The binder covered a charged patch on an Fe-S oxidoreductase from Microbacteriaceae, made up of an arginine-rich strand, the short loop after it and the acidic face of a nearby helix. The binder itself was a nanobody of 123 residues. All structures and binding effects described here were computed, and none was tested by experiment.

Target sequence: MSGFDRGPLGRILLDSPLSRAGYLYATAVGLTWGFLWSTGRIERRAGLTVFRGMPKATFGRGGSCVGGVYLTDQNVTDDVLEHEAVHKRQWQRYGMLFPLLYFLAGRDPLRNRFEIEAGLEKGGYR

Starting design: EVQLVESGGGLVQPGGSLRLSCAASGFNFDVYYMSWVRQAPGKGLEWVATINEGGSDTDYVDSVQGRFTISRDNAKKSLYLQMNSLRAEDTAVYYCARSSFIVGTGTYEVYKRGQGTLVTVSS

Predicted structure:
């Protein structure tokens, strides 16, 4: 895994037309899910399309970032949105590899490199 | 920390022009809707104008439509308001603010404003 980012395969799969296509697909999924379940307002903020009023069963922890879409009940502080904007950039870099890489980075968010990069305090983990 | 610093206010005669500037720092300016709001002496805040993230869409309160132009320069992290054909009723403290677009209502929610710059339009 450590050599993957520097190899020919990494150049094809990361920050590429392919990863951007994956980001767009994830964004479409997020928009569809948001339109299906949101009972609150929908807004453009911090570079995200934010769906409020989502039932708790439809997102994880305080909210879920899927591509460029943030899905939450009421968790929309500036710190949280800055945190989630990093997840948007991770979606753009990794495309559909992001869910797999996130899973392989571990289930403990305090030790997950993607959550650490997004800012543990801004995400409400500390 | 988020900072918005307005400048360019002053005293101007009716019919004159003034250009306000706002320097932004401490956040990713490029991804926010930005607004100008103003507060006349003894009155509440009034929304003046909003511009989207890329600068492609603008919106104005009816009383300034055609006289004021909002613009932004994302490379310089700066927001501008060109005010032409100024009138006495334009006298106010003008604030630069971050905002968001509310899809369902087509309106703007304004949050995090600066300290403001005073514009006085008087003979």

Residues are numbered sequentially along each chain, not by an antibody scheme. In the starting model, F101 and V103 of the binder's CDR3 loop made backbone hydrogen bonds with target R44 and I42, while V31 of CDR1 did the same with target G47. Salt bridges joined binder E53 to target R44, binder E109 to target R41, and binder R98 and K112 to target D78. This sequence served as the first running best.

## Design 1

As a variant of the running best, the design with Y32->K and F101->K was predicted to be a far weaker binder. Binder Y32 had rested against target A46, and F101 against target R44, but the variant could not be placed reliably on the target. Losing aromatic surface and putting a lysine beside an arginine were both plausible causes. The swaps were dropped.

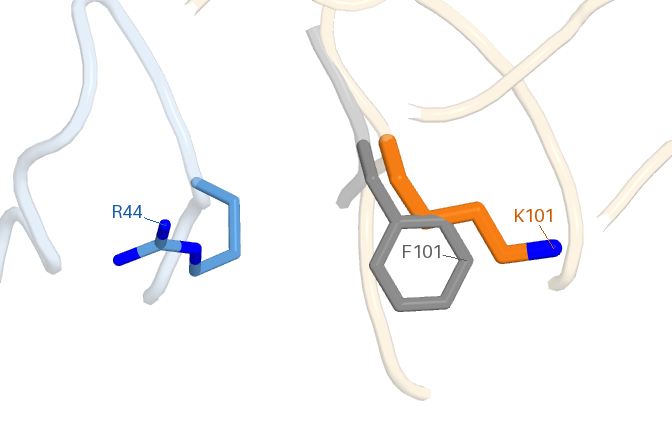
F101->K is laid onto the earlier design's pose, with the old side chain in gray, the new one in orange and target R44 in blue. The close-ups each come from a single predicted structure, whose polar contacts are dashed; the text counts only contacts that most of the models share.

## Design 2

Relative to the running best, V31->A with V103->Y was expected to bind better. Both positions kept their backbone hydrogen bonds. The smaller A31 still touched target A46, while Y103 reached beyond target I42 to E43 and R44. Binder Y33 also settled against R44. Broader coverage of the strand may have supplied the gain, although neither swap was tried alone. This design became the running best.

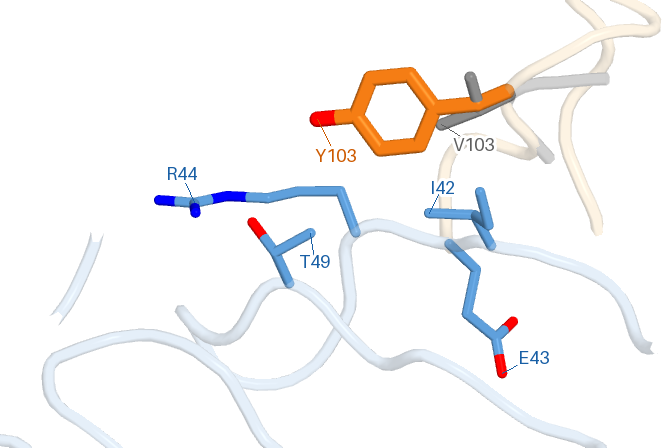
V103->Y is shown with target I42, E43, R44 and T49.

## Design 3

The mutant with Y103->W and E109->D was classified by the prediction as affinity-reducing. W103 held on to target I42 and reached F35, but gave up the tyrosine's contacts with E43 and R44. Binder D109, like the glutamate before it, paired with target R41 near the like-charged E43. The altered packing was the more visible cause, though the shorter acid may have contributed. Neither swap was kept.

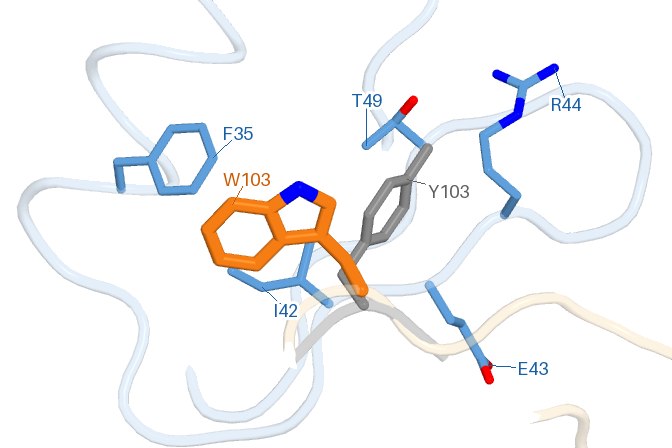
Y103->W is shown with target F35, I42, E43, R44 and T49.

## Design 4

With A31->L, Y33->H and E109->M, the running best became a much weaker predicted binder. These positions had met target A46, R44 and R41, respectively, and no dependable binding arrangement emerged without the original residues. Methionine could not replace a salt bridge, and histidine offered a smaller ring than tyrosine, but the swaps' separate effects remained unknown. All were discarded.

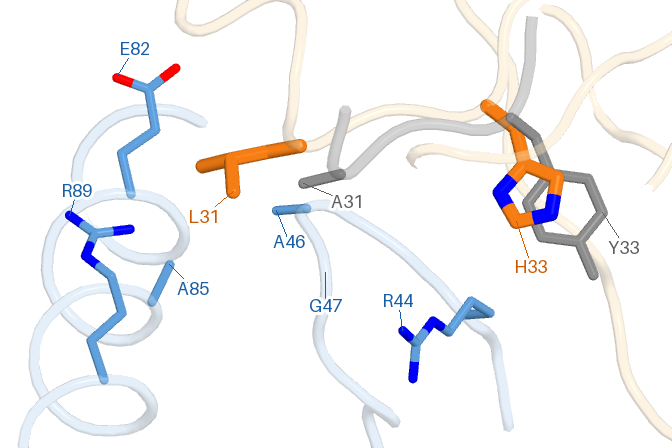
A31->L and Y33->H are shown near target R44, A46, G47 and E82.

## Design 5

Relative to the running best, A31->M, E53->Q and Y103->M were together expected to bind far worse. The binder's placement became uncertain, so no new contacts could be assigned. Glutamine lacked the charge with which binder E53 had paired with target R44, a possible reason for the loss, although either methionine could also have mattered. The running best stood.

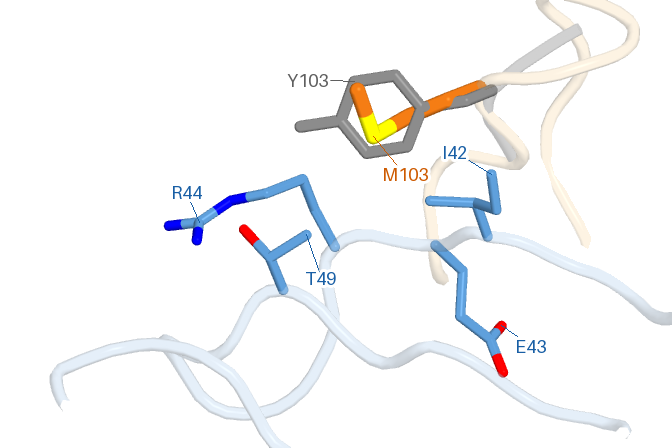
Y103->M is shown beside target I42, E43, R44 and T49.

## Design 6

The combination of Y33->F, S100->H and Y103->E was computed to be strongly affinity-reducing. It too lacked a trustworthy bound structure. Binder S100 had hydrogen-bonded to target E43, and Y103 had lain against the same residue. A glutamate at 103 may therefore have traded packing for charge repulsion. These swaps were set aside.

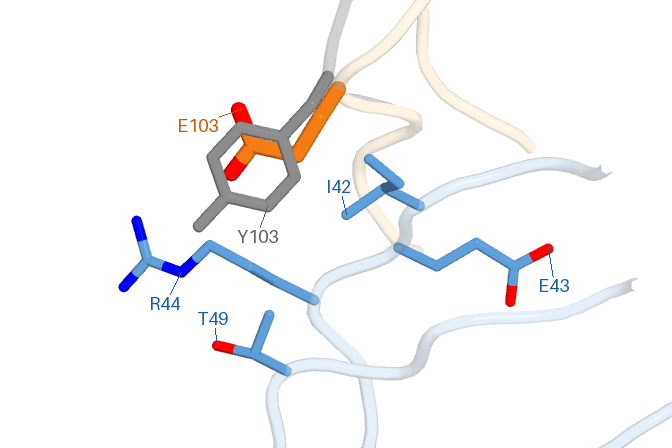
Y103->E is shown with target I42, E43, R44 and T49.

## Design 7

As a variant of the running best, Y33->S with Y103->F gave a weaker binder in the model. F103 preserved the tyrosine's contacts and added target T49, whereas S33 lost target R44 and found no stable partner. This suggested that serine was too short to replace the ring at 33. The pair was not carried forward.

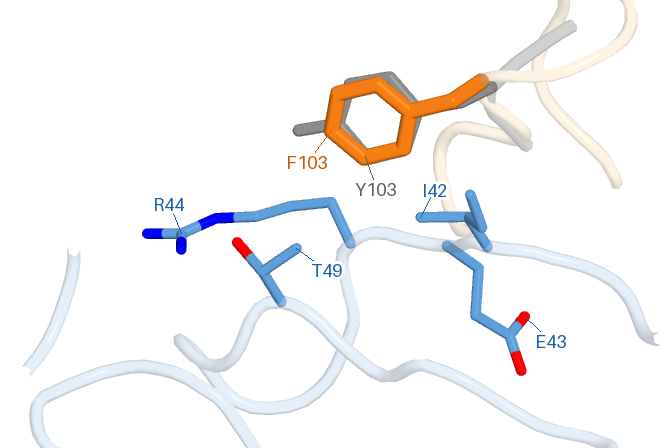
Y103->F is shown alongside target I42, E43, R44 and T49.

## Design 8

Compared with the running best, A31->I with S100->Y was predicted to bind better. I31 made the same contacts as alanine. Y100 exchanged the serine's hydrogen bond to target E43 for one to R41, and lay against E43 and R45. Tyrosine may have suited this site because its ring could cover the carbon stems of charged side chains while its hydroxyl reached a polar group.

Elsewhere, binder Y32 gained a hydrogen bond to target E82, while binder I102 and Y111 eased away from target E43 and R45, respectively. Both swaps entered the running best and shared the credit.

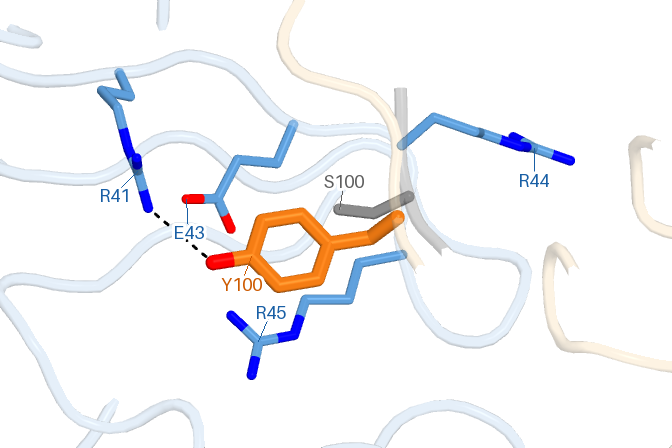
S100->Y is shown with target R41, E43, R44 and R45.

## Design 9

The mutant carrying Y100->W and I102->Y was predicted to be sharply affinity-reducing. W100 still covered target E43 and R45 but lost the hydrogen bond to R41. Y102 touched R41 as isoleucine had, and binder E53 gained contact with target G47. The missing hydroxyl at 100 or the added bulk might have been responsible. The running best was unchanged.

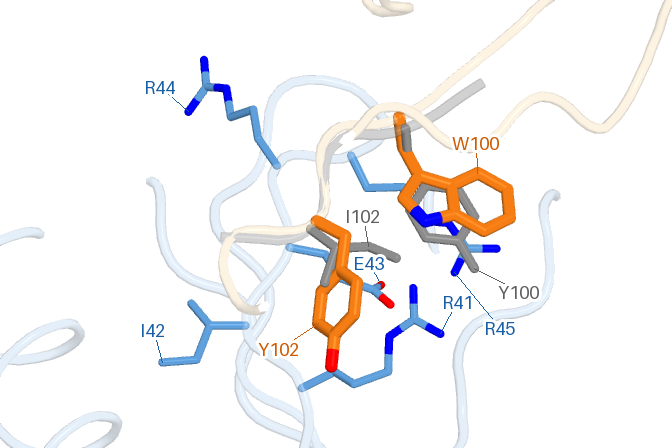
Y100->W and I102->Y are shown along target residues R41 to R45.

## Design 10

The variant with I102->F, Y103->M and Y111->N was modelled as a far weaker binder than the running best. Binder I102 and Y103 had lined the target strand, while Y111 had only grazed target R45 and D78. Replacing neighbouring residues may have disturbed the fit along the strand, but the complex was too uncertain to show a cause. No swap was retained.

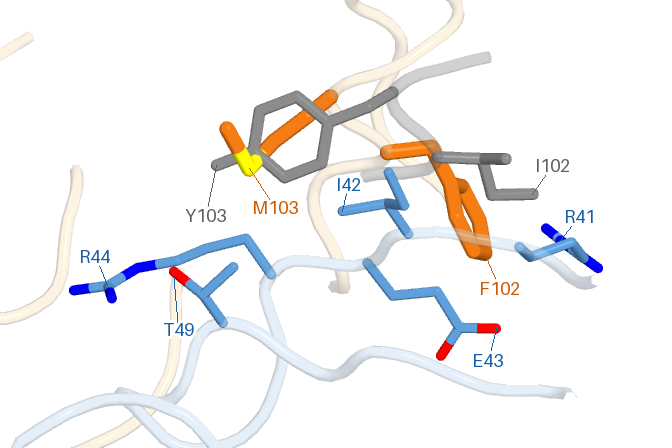
Y103->M and I102->F are shown with target R41, I42, E43, R44 and T49.

## Design 11

Relative to the running best, E53->D with I102->R was expected to bind worse. Aspartate kept the negative charge but was a methylene shorter, and the salt bridge to target R44 faded to a marginal contact. Binder R102 still lay against target R41, now placing like charges together. Either change could have explained the decline, and both were dropped.

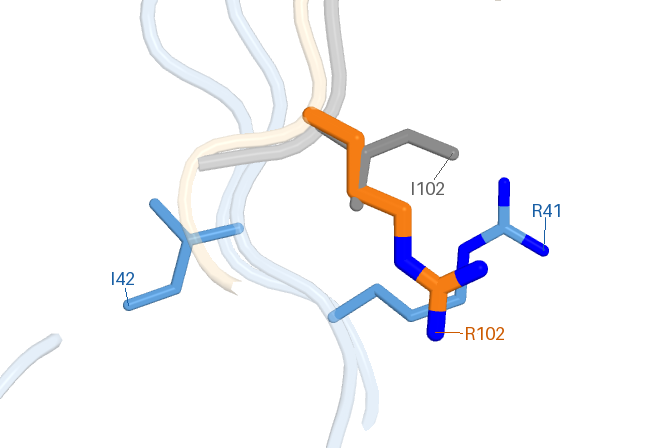
I102->R is shown beside target R41 and I42.

## Design 12

The mutant with I31->W and Y111->D was classified as roughly affinity-neutral in the prediction. W31 kept its hold on the target loop and extended to E82 and A85 on the helix. Binder D111 formed a salt bridge with target R45 but sat near the acidic D78. Binder E53 added packing against target R44, while binder Y32 lost its hydrogen bond to target E82. Gains and losses may have cancelled, and the running best stayed in place.

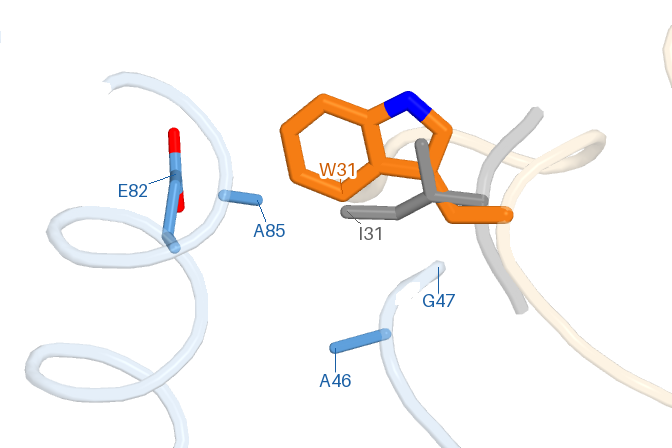
I31->W is shown with target A46, G47, E82 and A85.

## Design 13

Introducing Y100->W, I102->R and Y103->F into the running best gave a far weaker predicted binder. F103 reproduced the tyrosine's contacts, but W100 again lacked the hydrogen bond to target R41, and R102 brought positive charge close to that same arginine. Poorer complementarity around R41 was thus a reasonable inference. The swaps were discarded.

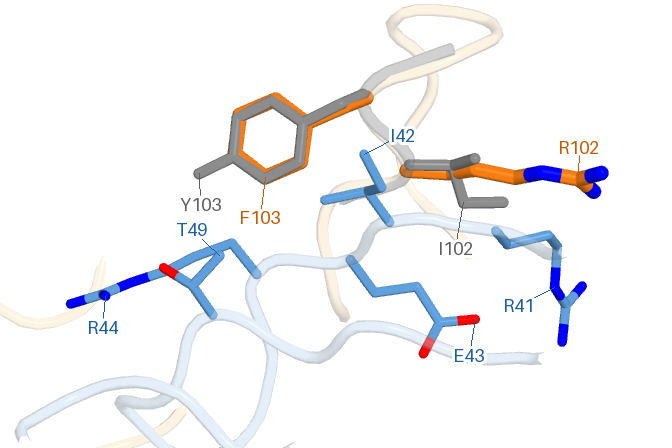
Y103->F and I102->R are shown with target R41, I42, E43, R44 and T49.

## Design 14

Against the running best, I31->V with Y33->N was expected to bind much worse. V31 retained the contacts with target A46 and G47, whereas N33 scarcely reached target R44. As in design 7, the loss of the ring at 33 was the likelier cause, though it was not isolated. Neither swap was adopted.

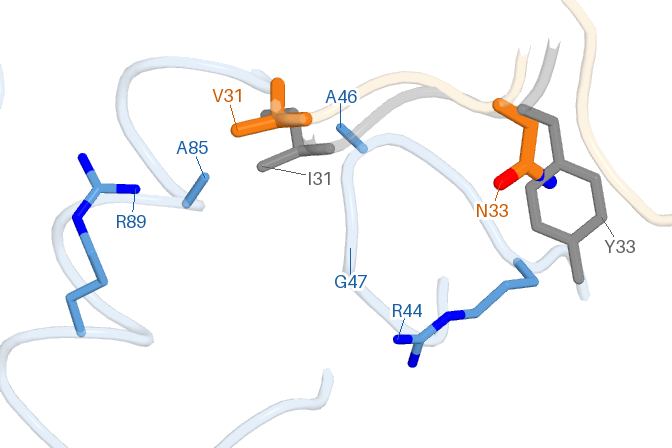
I31->V and Y33->N are shown near target R44, A46, G47 and A85.

## Design 15

The mutant with N28->P, R98->K and Y103->V was computed to be affinity-enhancing. Binder N28 had only brushed target E82 and R89, whereas P28 packed against E82 and may also have stiffened CDR1. K98 preserved the salt bridge to target D78, against which binder Y32 and Y111 now settled, the latter with a hydrogen bond.

V103, the starting residue, gave up target E43 and R44 but kept its packing and backbone bond with I42. A ring at 103 was evidently dispensable in this combination, perhaps because the helix was better engaged. All three swaps were kept.

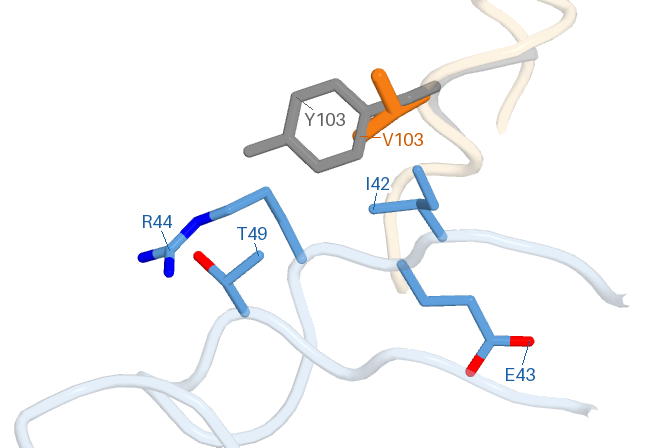
Y103->V is shown with target I42, E43, R44 and T49.

## What the target favored

Design 15 was the best overall and was predicted to bind far better than the start, with moderate confidence in its modelled interface. Its net swaps were N28->P, V31->I, R98->K and S100->Y.

Final design: EVQLVESGGGLVQPGGSLRLSCAASGFPFDIYYMSWVRQAPGKGLEWVATINEGGSDTDYVDSVQGRFTISRDNAKKSLYLQMNSLRAEDTAVYYCAKSYFIVGTGTYEVYKRGQGTLVTVSS

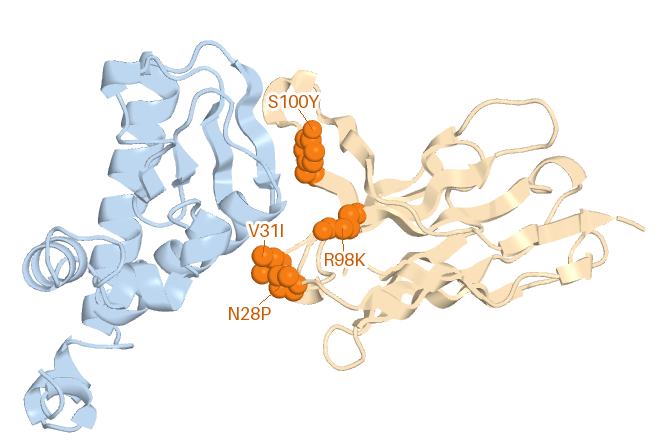
The whole final complex is shown with the target in pale blue, the binder in pale orange and the side chains that differ from the start as orange spheres.

The predictions favored a binder anchored by backbone hydrogen bonds from positions 101, 103 and 31 to target R44, I42 and G47. Side chains at 31 and 103 had some latitude: alanine or isoleucine at 31, and tyrosine or valine at 103, all appeared in improved designs.

Along the target strand, the preferred pattern surrounded R44 with the binder's aromatic Y33 and F101 and the long acid E53. Target R41 was met by the hydrogen-bonding Y100 and the uncharged, branched I102. On the helix, target D78 was paired with a positive residue at binder position 98 and flanked by binder Y32 and Y111, while binder P28 and Y32 covered target E82.

The predictions disfavored designs that replaced Y33, shortened or neutralized E53, put tryptophan at 100 or a ring at 102, or placed positive charge at 101 or 102 beside the target's arginines. Because every design combined swaps, these preferences remained inferences about individual positions.